Scientist: Which surface of the target, a DUF7352 domain-containing protein from Marinospirillum, does this antibody Fv cover?

The target sequence is: MKTVHKFRLECGGALNSLKLRKGFRLVHSEYLVTEKAVFVWIEVPLDLSLPEVQLKLRVFRTGEAIPRNFSYLSSAVDGFGPEAYHIYSLEAQDLVMGQVA

The starting design is: VH: DVQLQESGPSLVKPSQTLSLTCSVTGDSISNEVWSWIRKFPGNRLEYMGYVFDSRLTRYNPSLKSRISITRDTSKNQYYLDLNSVTTEDTATYYCANMGSGYWGQGTLVTVSA VL: DIVLTQSPATLSVTPGNSVSLSCRASQSVGERLHWYQQKSHESPRLLIKYASQRMSGIPSRFRGRGRGTRFRLSINSVETEDFGMYFCQQSSSSAFTFGGGTKLEIK

The predicted pose of the binder on its target:
Amino acid sequence: MKTVHKFRLECGGALNSLKLRKGFRLVHSEYLVTEKAVFVWIEVPLDLSLPEVQLKLRVFRTGEAIPRNFSYLSSAVDGFGPEAYHIYSLEAQDLVMGQVA
Amino acid sequence: DVQLQESGPSLVKPSQTLSLTCSVTGDSISNEVWSWIRKFPGNRLEYMGYVFDSRLTRYNPSLKSRISITRDTSKNQYYLDLNSVTTEDTATYYCANMGSGYWGQGTLVTVSA
Amino acid sequence: DIVLTQSPATLSVTPGNSVSLSCRASQSVGERLHWYQQKSHESPRLLIKYASQRMSGIPSRFRGRGRGTRFRLSINSVETEDFGMYFCQQSSSSAFTFGGGTKLEIK
């Protein structure tokens, strides 16, 4: 059994930390014009026995440099446009190998 | 200041591929979303899809098996390919940056044997 | 798909009078509803984006309002240059749709 939660992401280089039950899946992202913010919709398990993890996200604009220790998750692209926002997660694998940035 | 111009054939035979070019002047096509829209006889408008880059394209589901939208930033152009056309694809085709309100003048494409 | 129903289909008006055009969505589109004018032999012209945001260069006699499923475009003191087709368009779902249009014609 699962549910979907909505989260606001701070733009402008902020590292957003979300506490999520393991087994989560990002299902949608969107820039909401009235909110002037990027939002993500994340599917999470309702099984309370599953551990929680920290998902660390940063929002990049098109053309912005992206450090090597971030992995692509989603983009907030609207066909009405014109701008796009790109959501990357900090990789746990990169943390094991040390910081590269 | 920004101008869009459609170009391509005005007559296409059934079962062929319709290929159109949108040439953009006055601004770069990089980092923005570029769309194709068509208007059928009888004033019905249909959104066809957009391109941002090769990973970030979206197509109208009714066209998904037949449509491709691509771009070439070095030429400042983007393209429509519509495969296996029928007479029902006869329409005026527009390229647009919708949120900025920039539209091309449109090009009539007739699909006829 | 979200169906946009425009009414009336045709609106006859004497220049100088005011009109209001309706667009109704089959489900909520929030404020992601846009208005276009299209005259004969021209491309669509974006008038209003996001229900109420008038585009640069659009006369103040054009005003949009609404939210959710019910939207209106008002034209105060219609001028002869205003005659033509008007379309609403939603961008709430990834499958954008247009209304069937309202023809504004001289009475």

Colleague: Mainly a loop carrying a phenylalanine between two glycines, along with nearby strands, a second loop and a short helix. All structures and binding effects here are computed, not measured. Numbering is sequential along each chain; binder residues are marked VH or VL, and unmarked residues are the target's.

Scientist: The first trial is VH E32S+L56F+M98L. What happens?

Colleague: VH Glu32 rests against Pro82, VH Met98 against Phe80, and VH Leu56 grazes Ser75, Val77 and His86. The variant ranks far better and becomes the working design. VH Phe56 settles onto Ser75 and Val77, VH Leu98 keeps Phe80, and VH Ser32 eases off Pro82. The ring may cover its patch more fully, though no substitution is isolated.

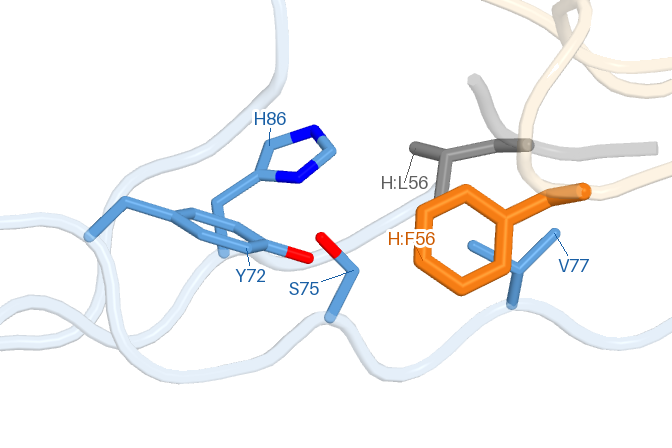
VH L56F near Ser75, Val77 and His86, with the old side chain gray, the new one orange and target residues blue. In every panel, a dashed line is a polar contact in that particular model; the text follows the consensus of the predictions, so the two can differ.

Scientist: What about VH S32L+F52Y with VL F96L?

Colleague: VH Ser32 brushes Pro82; VH Phe52 lies over Thr62, Val77, Ala84 and His86; VL Phe96 meets Gly79 and Phe80. Predicted binding is weaker. VH Leu32 reaches Pro82 and VH Tyr52 hydrogen-bonds to Thr62 and His86, but VL Leu96 loses Phe80, which may outweigh those additions.

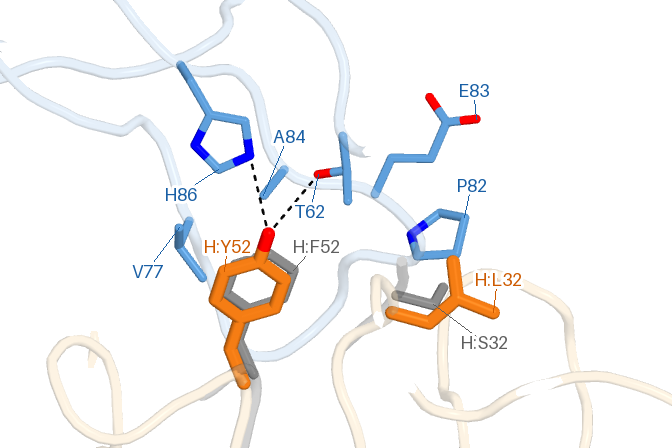
VH S32L+F52Y with Thr62, Pro82 and His86.

Scientist: And VH S32G+V33H+F52L?

Colleague: The newly varied residue, VH Val33, touches Gly79 and shares a backbone hydrogen bond with Pro82. This is a large predicted loss. VH His33 bonds to the Asp78 backbone instead, and VH Leu52 gives up Ala84 and His86, suggesting a poorer fit on both loop and strand.

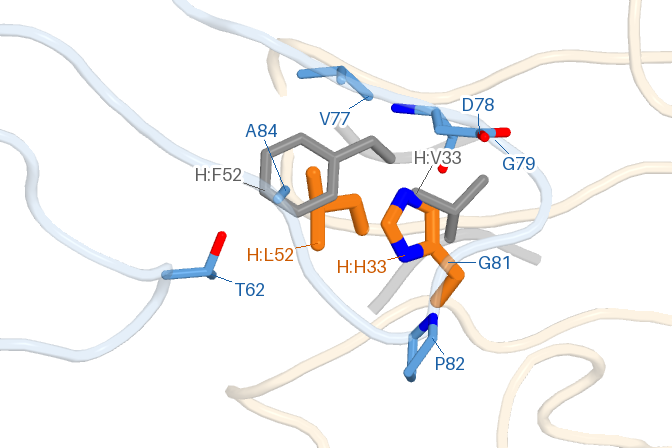
VH V33H+F52L with Thr62, Asp78, Gly79 and Pro82.

Scientist: How does VH F56L+T57P fare?

Colleague: VH Phe56 covers Ser75 and Val77, while VH Thr57 has no lasting target contact. The variant ranks far worse. VH Leu56 leaves the patch, and the Pro82 backbone bond and a salt bridge from VL Arg32 to Glu30 disappear. Losing the ring may hurt, and proline may distort CDR-H2.

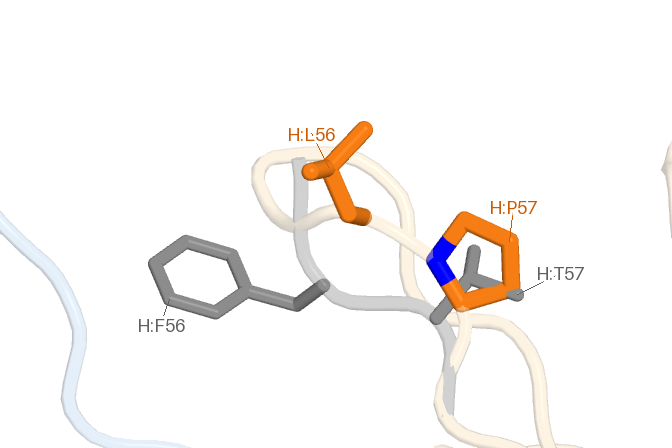
VH F56L+T57P, with the old binder laid onto the new pose and no target residue close enough to draw.

Scientist: What of VH Y50E with VL E31V+S91Y?

Colleague: VH Tyr50 contacts Val77 and Gly79, VL Glu31 touches Thr34, and VL Ser91 borders Phe80. The variant underperforms badly in silico, with no reliable binding pose. Possibly tyrosine crowds Phe80, or glutamate suits the nonpolar Val77 poorly.

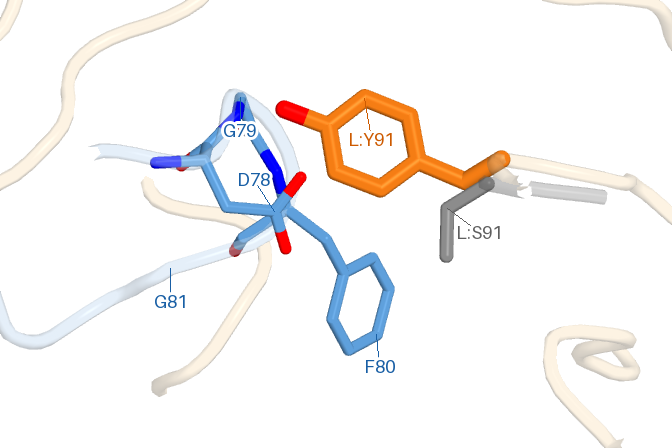
VL S91Y laid onto the earlier pose, near Gly79 and Phe80.

Scientist: And VH F56E with VL F96D?

Colleague: The VH ring covers Ser75 and Val77, the VL ring Gly79 and Phe80. Predicted binding is much weaker. VH Glu56 retains only Val77, and VL Asp96 hardly reaches the loop. Carboxylates probably pay to shed water here without finding a countercharge.

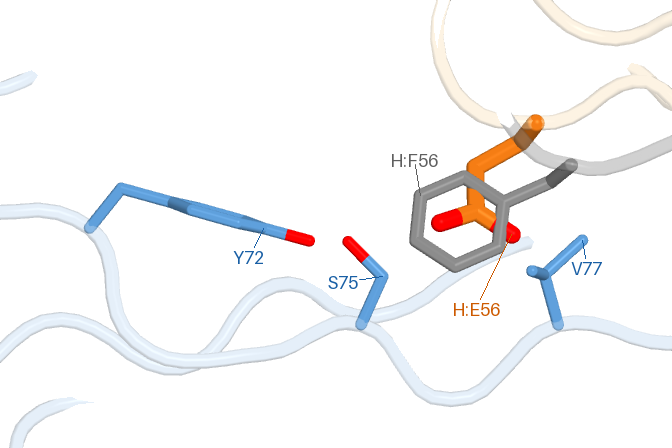
VH F56E with Tyr72, Ser75 and Val77.

Scientist: What about VH F52W with VL R32D+Q53S?

Colleague: VH Phe52 occupies its patch by Thr62; VL Arg32 forms salt bridges with Glu30 and Asp78 and bonds to the Tyr31 backbone; VL Gln53 grazes Val33. The combination is predicted to impair binding greatly. VH Trp52 keeps the patch, but VL Asp32 merely touches Val33, VL Ser53 loses contact, and the Pro82 backbone bond goes. Charge reversal beside two acids is the likeliest problem.

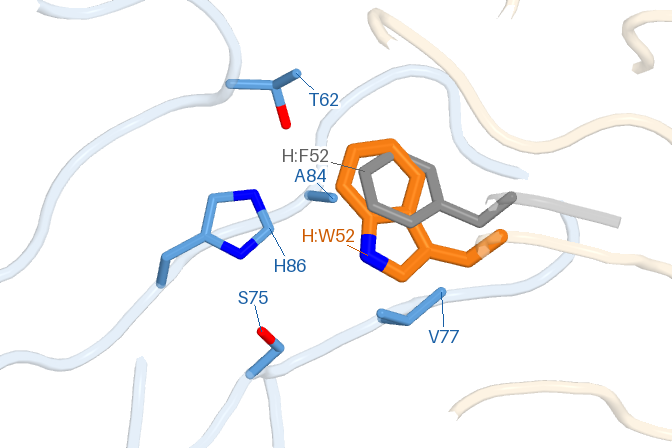
VH F52W with Thr62, Val77, Ala84 and His86.

Scientist: And VL H34F+F96N?

Colleague: Both old residues line the pocket around Phe80. This ranks worse. VL Phe34 keeps that contact and VL Leu46 gains one, but VL Asn96 and VL Ser91 lose theirs. A small polar amide probably makes a poor wall for an aromatic ring.

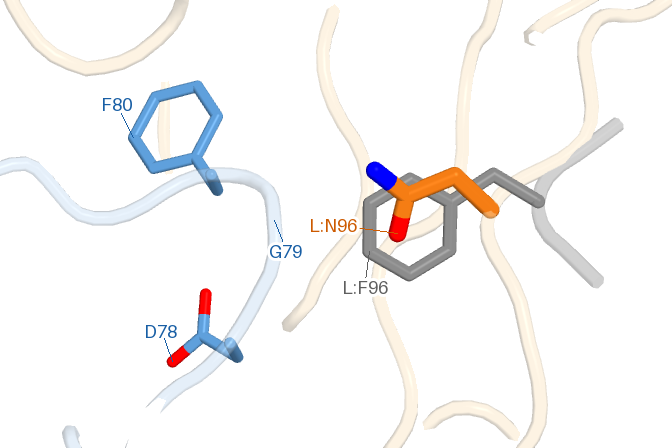
VL F96N with Asp78, Gly79 and Phe80.

Scientist: How about VH G99F with VL Y50K+Q89F?

Colleague: VH Gly99 shares a backbone hydrogen bond with Phe80, VL Tyr50 leans on Val33 and Phe80, and VL Gln89 brushes Phe80. The predicted loss is large, and no dependable pose emerges. The added rings may overfill the pocket.

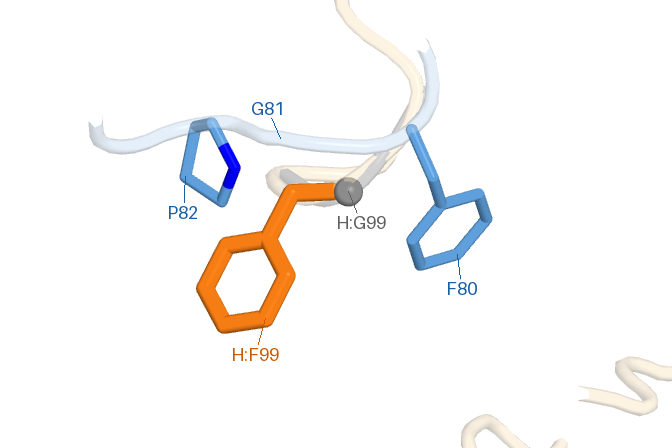
VH G99F laid onto the earlier pose, near Phe80, Gly81 and Pro82.

Scientist: And VH L98T+G99N with VL Y50S?

Colleague: All three old residues hold Phe80, VH Gly99 through its backbone. The variant ranks far worse and cannot be placed with confidence. I suspect it strips away nonpolar lining while adding a side chain where space is tight.

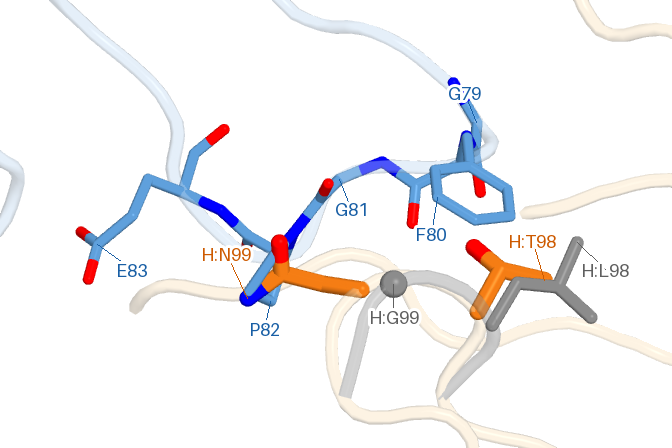
VH L98T+G99N laid onto the earlier pose, near Phe80 and Pro82.

Scientist: What does VH S32G+V33L+Y50W do?

Colleague: VH Ser32 skims Pro82, VH Val33 holds Gly79 and Pro82, and VH Tyr50 covers Val77 and Gly79. Predicted binding is far weaker. VH Trp50 keeps its contacts, but VH Leu33 only grazes the loop, without the backbone bond. Larger side chains may push the loop out of register.

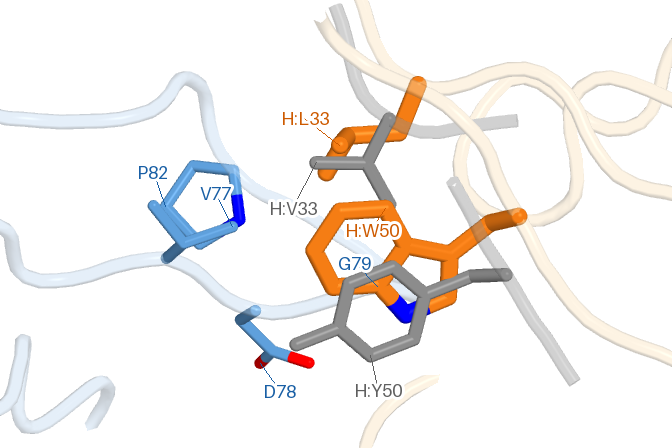
VH V33L+Y50W with Val77, Asp78, Gly79 and Pro82.

Scientist: And VH S32G+F56L?

Colleague: VH Ser32 lies just within reach of Pro82, and VH Phe56 rests on Ser75 and Val77. The pair strongly underperforms in silico. VH Leu56 makes only glancing contacts, and the Pro82 backbone bond is lost. Both returns to leucine point to the ring's value, although glycine could also loosen CDR-H1.

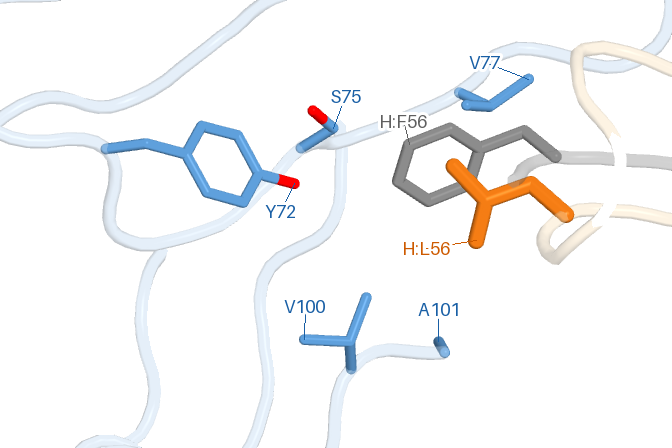
VH F56L with Ser75, Val77, Val100 and Ala101.

Scientist: What about VL K49M+Y50I+S91R?

Colleague: Each old residue, including the framework's VL Lys49, presses against Phe80. The result is a large predicted loss, with no trustworthy pose. Arginine may be too bulky and charged for this pocket, and an aromatic wall is removed too.

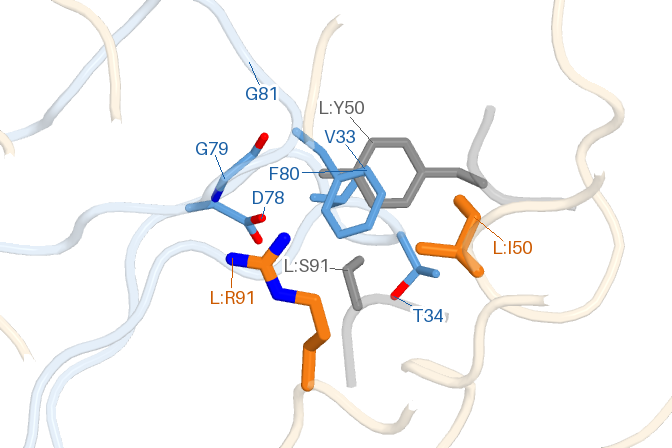
VL Y50I+S91R with Val33, Asp78 and Phe80.

Scientist: And VH N31L with VL F96M?

Colleague: VH Asn31 touches Thr62, and VL Phe96 meets Gly79 and Phe80. This ranks better and becomes the working design. Both replacements keep those contacts, and VH Tyr50 adds Asp78. That addition also appears in losing variants, so contacts alone don't explain the gain. Flexible, nonpolar methionine may fit Phe80 more closely, or leucine may suit the methyl group of Thr62.

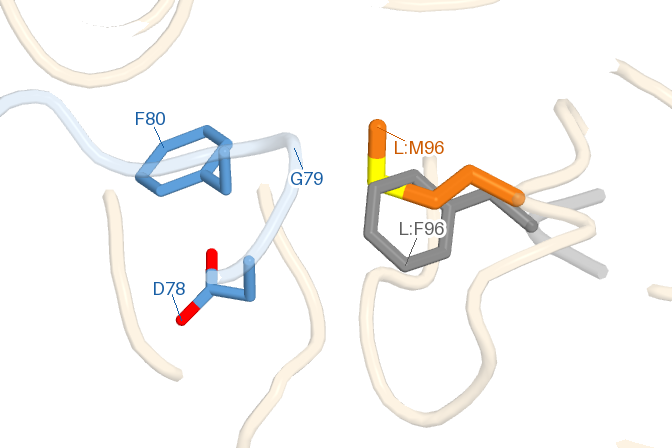
VL F96M with Asp78, Gly79 and Phe80.

Scientist: How does VH S100Y with VL E31N+A51V fare?

Colleague: VH Ser100 grazes Pro82, VL Glu31 contacts Thr34, and VL Ala51 has no steady partner. The ranking is essentially unchanged, so the working design stays. VH Tyr100 lies against Pro82 and hydrogen-bonds to Glu83, while VL Asn31 slips from Thr34 and VH Ser35 loses a bond to the Gly79 backbone. These effects may cancel.

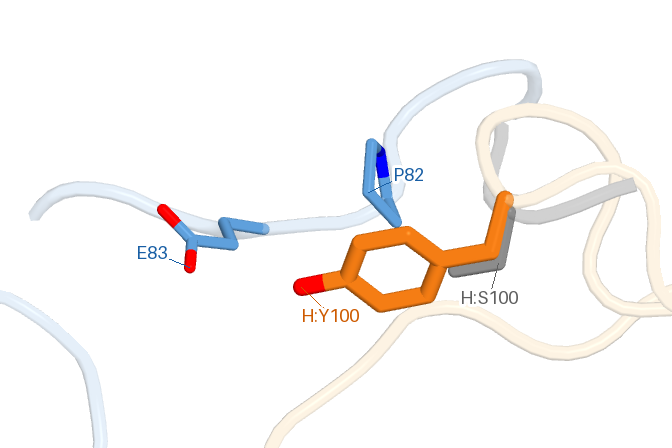
VH S100Y with Pro82 and Glu83.

Scientist: What of VH F52Q+G99D with VL S91R?

Colleague: VH Phe52 spans the patch by Thr62 and His86, while VH Gly99 and VL Ser91 flank Phe80. The set is predicted to impair binding severely, leaving the pose uncertain. Larger, charged residues probably obstruct the pocket.

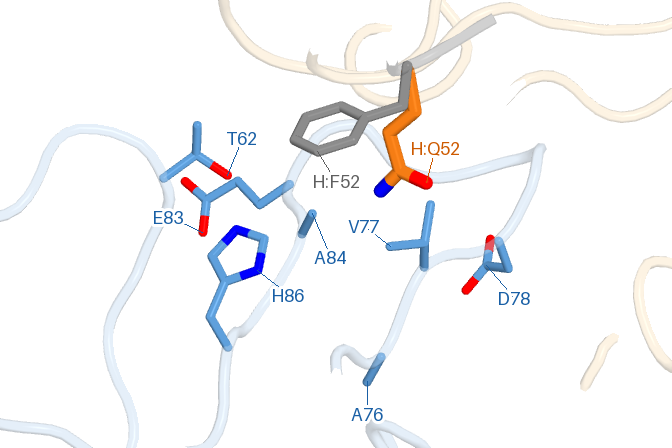
VH F52Q laid onto the earlier pose, near Thr62, Val77, Ala84 and His86.

Scientist: And VH S100Y with VL R32K+Q53M?

Colleague: VH Ser100 and VL Gln53 brush Pro82 and Val33 respectively, and VL Arg32 engages Glu30, Tyr31 and Asp78. The variant outperforms the working design in silico and replaces it. VH Tyr100 rests on Pro82, VL Met53 on Val33, and VL Lys32 keeps only the Glu30 salt bridge. Added nonpolar contact plausibly helps, but the same tyrosine brings no net gain with other partners, so credit is uncertain.

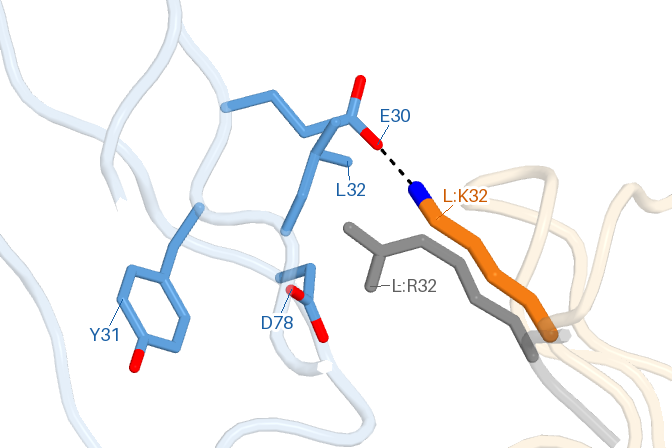
VL R32K with Glu30, Tyr31, Leu32 and Asp78.

Scientist: What about VH S30D+L31R+F56N?

Colleague: VH Ser30 skims Thr62, VH Leu31 rests against it, and VH Phe56 covers Ser75 and Val77. Predicted binding is weaker. The Thr62 contacts persist, but VH Asn56 loses Ser75, again suggesting that the ring matters, though the new charges may contribute.

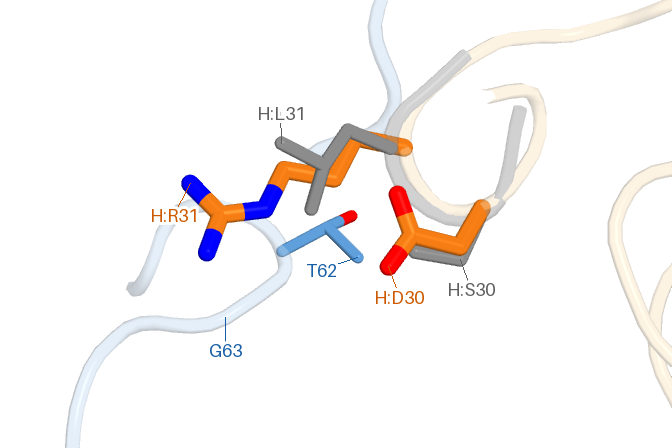
VH S30D+L31R with Thr62 and Gly63.

Scientist: Which design ranks best overall?

Colleague: The one carrying VH N31L+E32S+L56F+M98L+S100Y and VL R32K+Q53M+F96M. It ranks far better than the start, and its interface is confidently predicted.

Its sequence is: VH: DVQLQESGPSLVKPSQTLSLTCSVTGDSISLSVWSWIRKFPGNRLEYMGYVFDSRFTRYNPSLKSRISITRDTSKNQYYLDLNSVTTEDTATYYCANLGYGYWGQGTLVTVSA VL: DIVLTQSPATLSVTPGNSVSLSCRASQSVGEKLHWYQQKSHESPRLLIKYASMRMSGIPSRFRGRGRGTRFRLSINSVETEDFGMYFCQQSSSSAMTFGGGTKLEIK

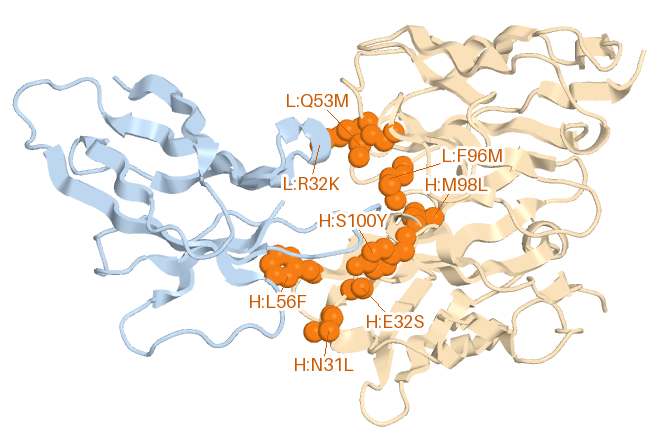
The final complex, with the target pale blue, the binder pale orange and side chains that differ from the start as orange spheres.

Scientist: So what does this target want from a binder?

Colleague: The predictions favor a snug pocket for Phe80, lined by VH Leu98 and VL His34, Lys49, Tyr50 and Met96, with small residues at VH 99 and VL 91. They favor backbone bonds from VH Gly99 to Phe80 and from a compact VH Val33 to Pro82. Around that core, they favor aromatic rings at VH 50, 52 and 56 over the Val77 surface, a positive charge at VL 32 facing Glu30, and possibly nonpolar contact from VH 31, VH 100 and VL 53.

Because the substitutions come in groups, each preference is an inference. The pattern argues against crowding the Phe80 pocket or adding charge to it, replacing interface rings with small polar residues, placing an acid near Glu30 and Asp78, and disturbing the backbone bonds to the loop.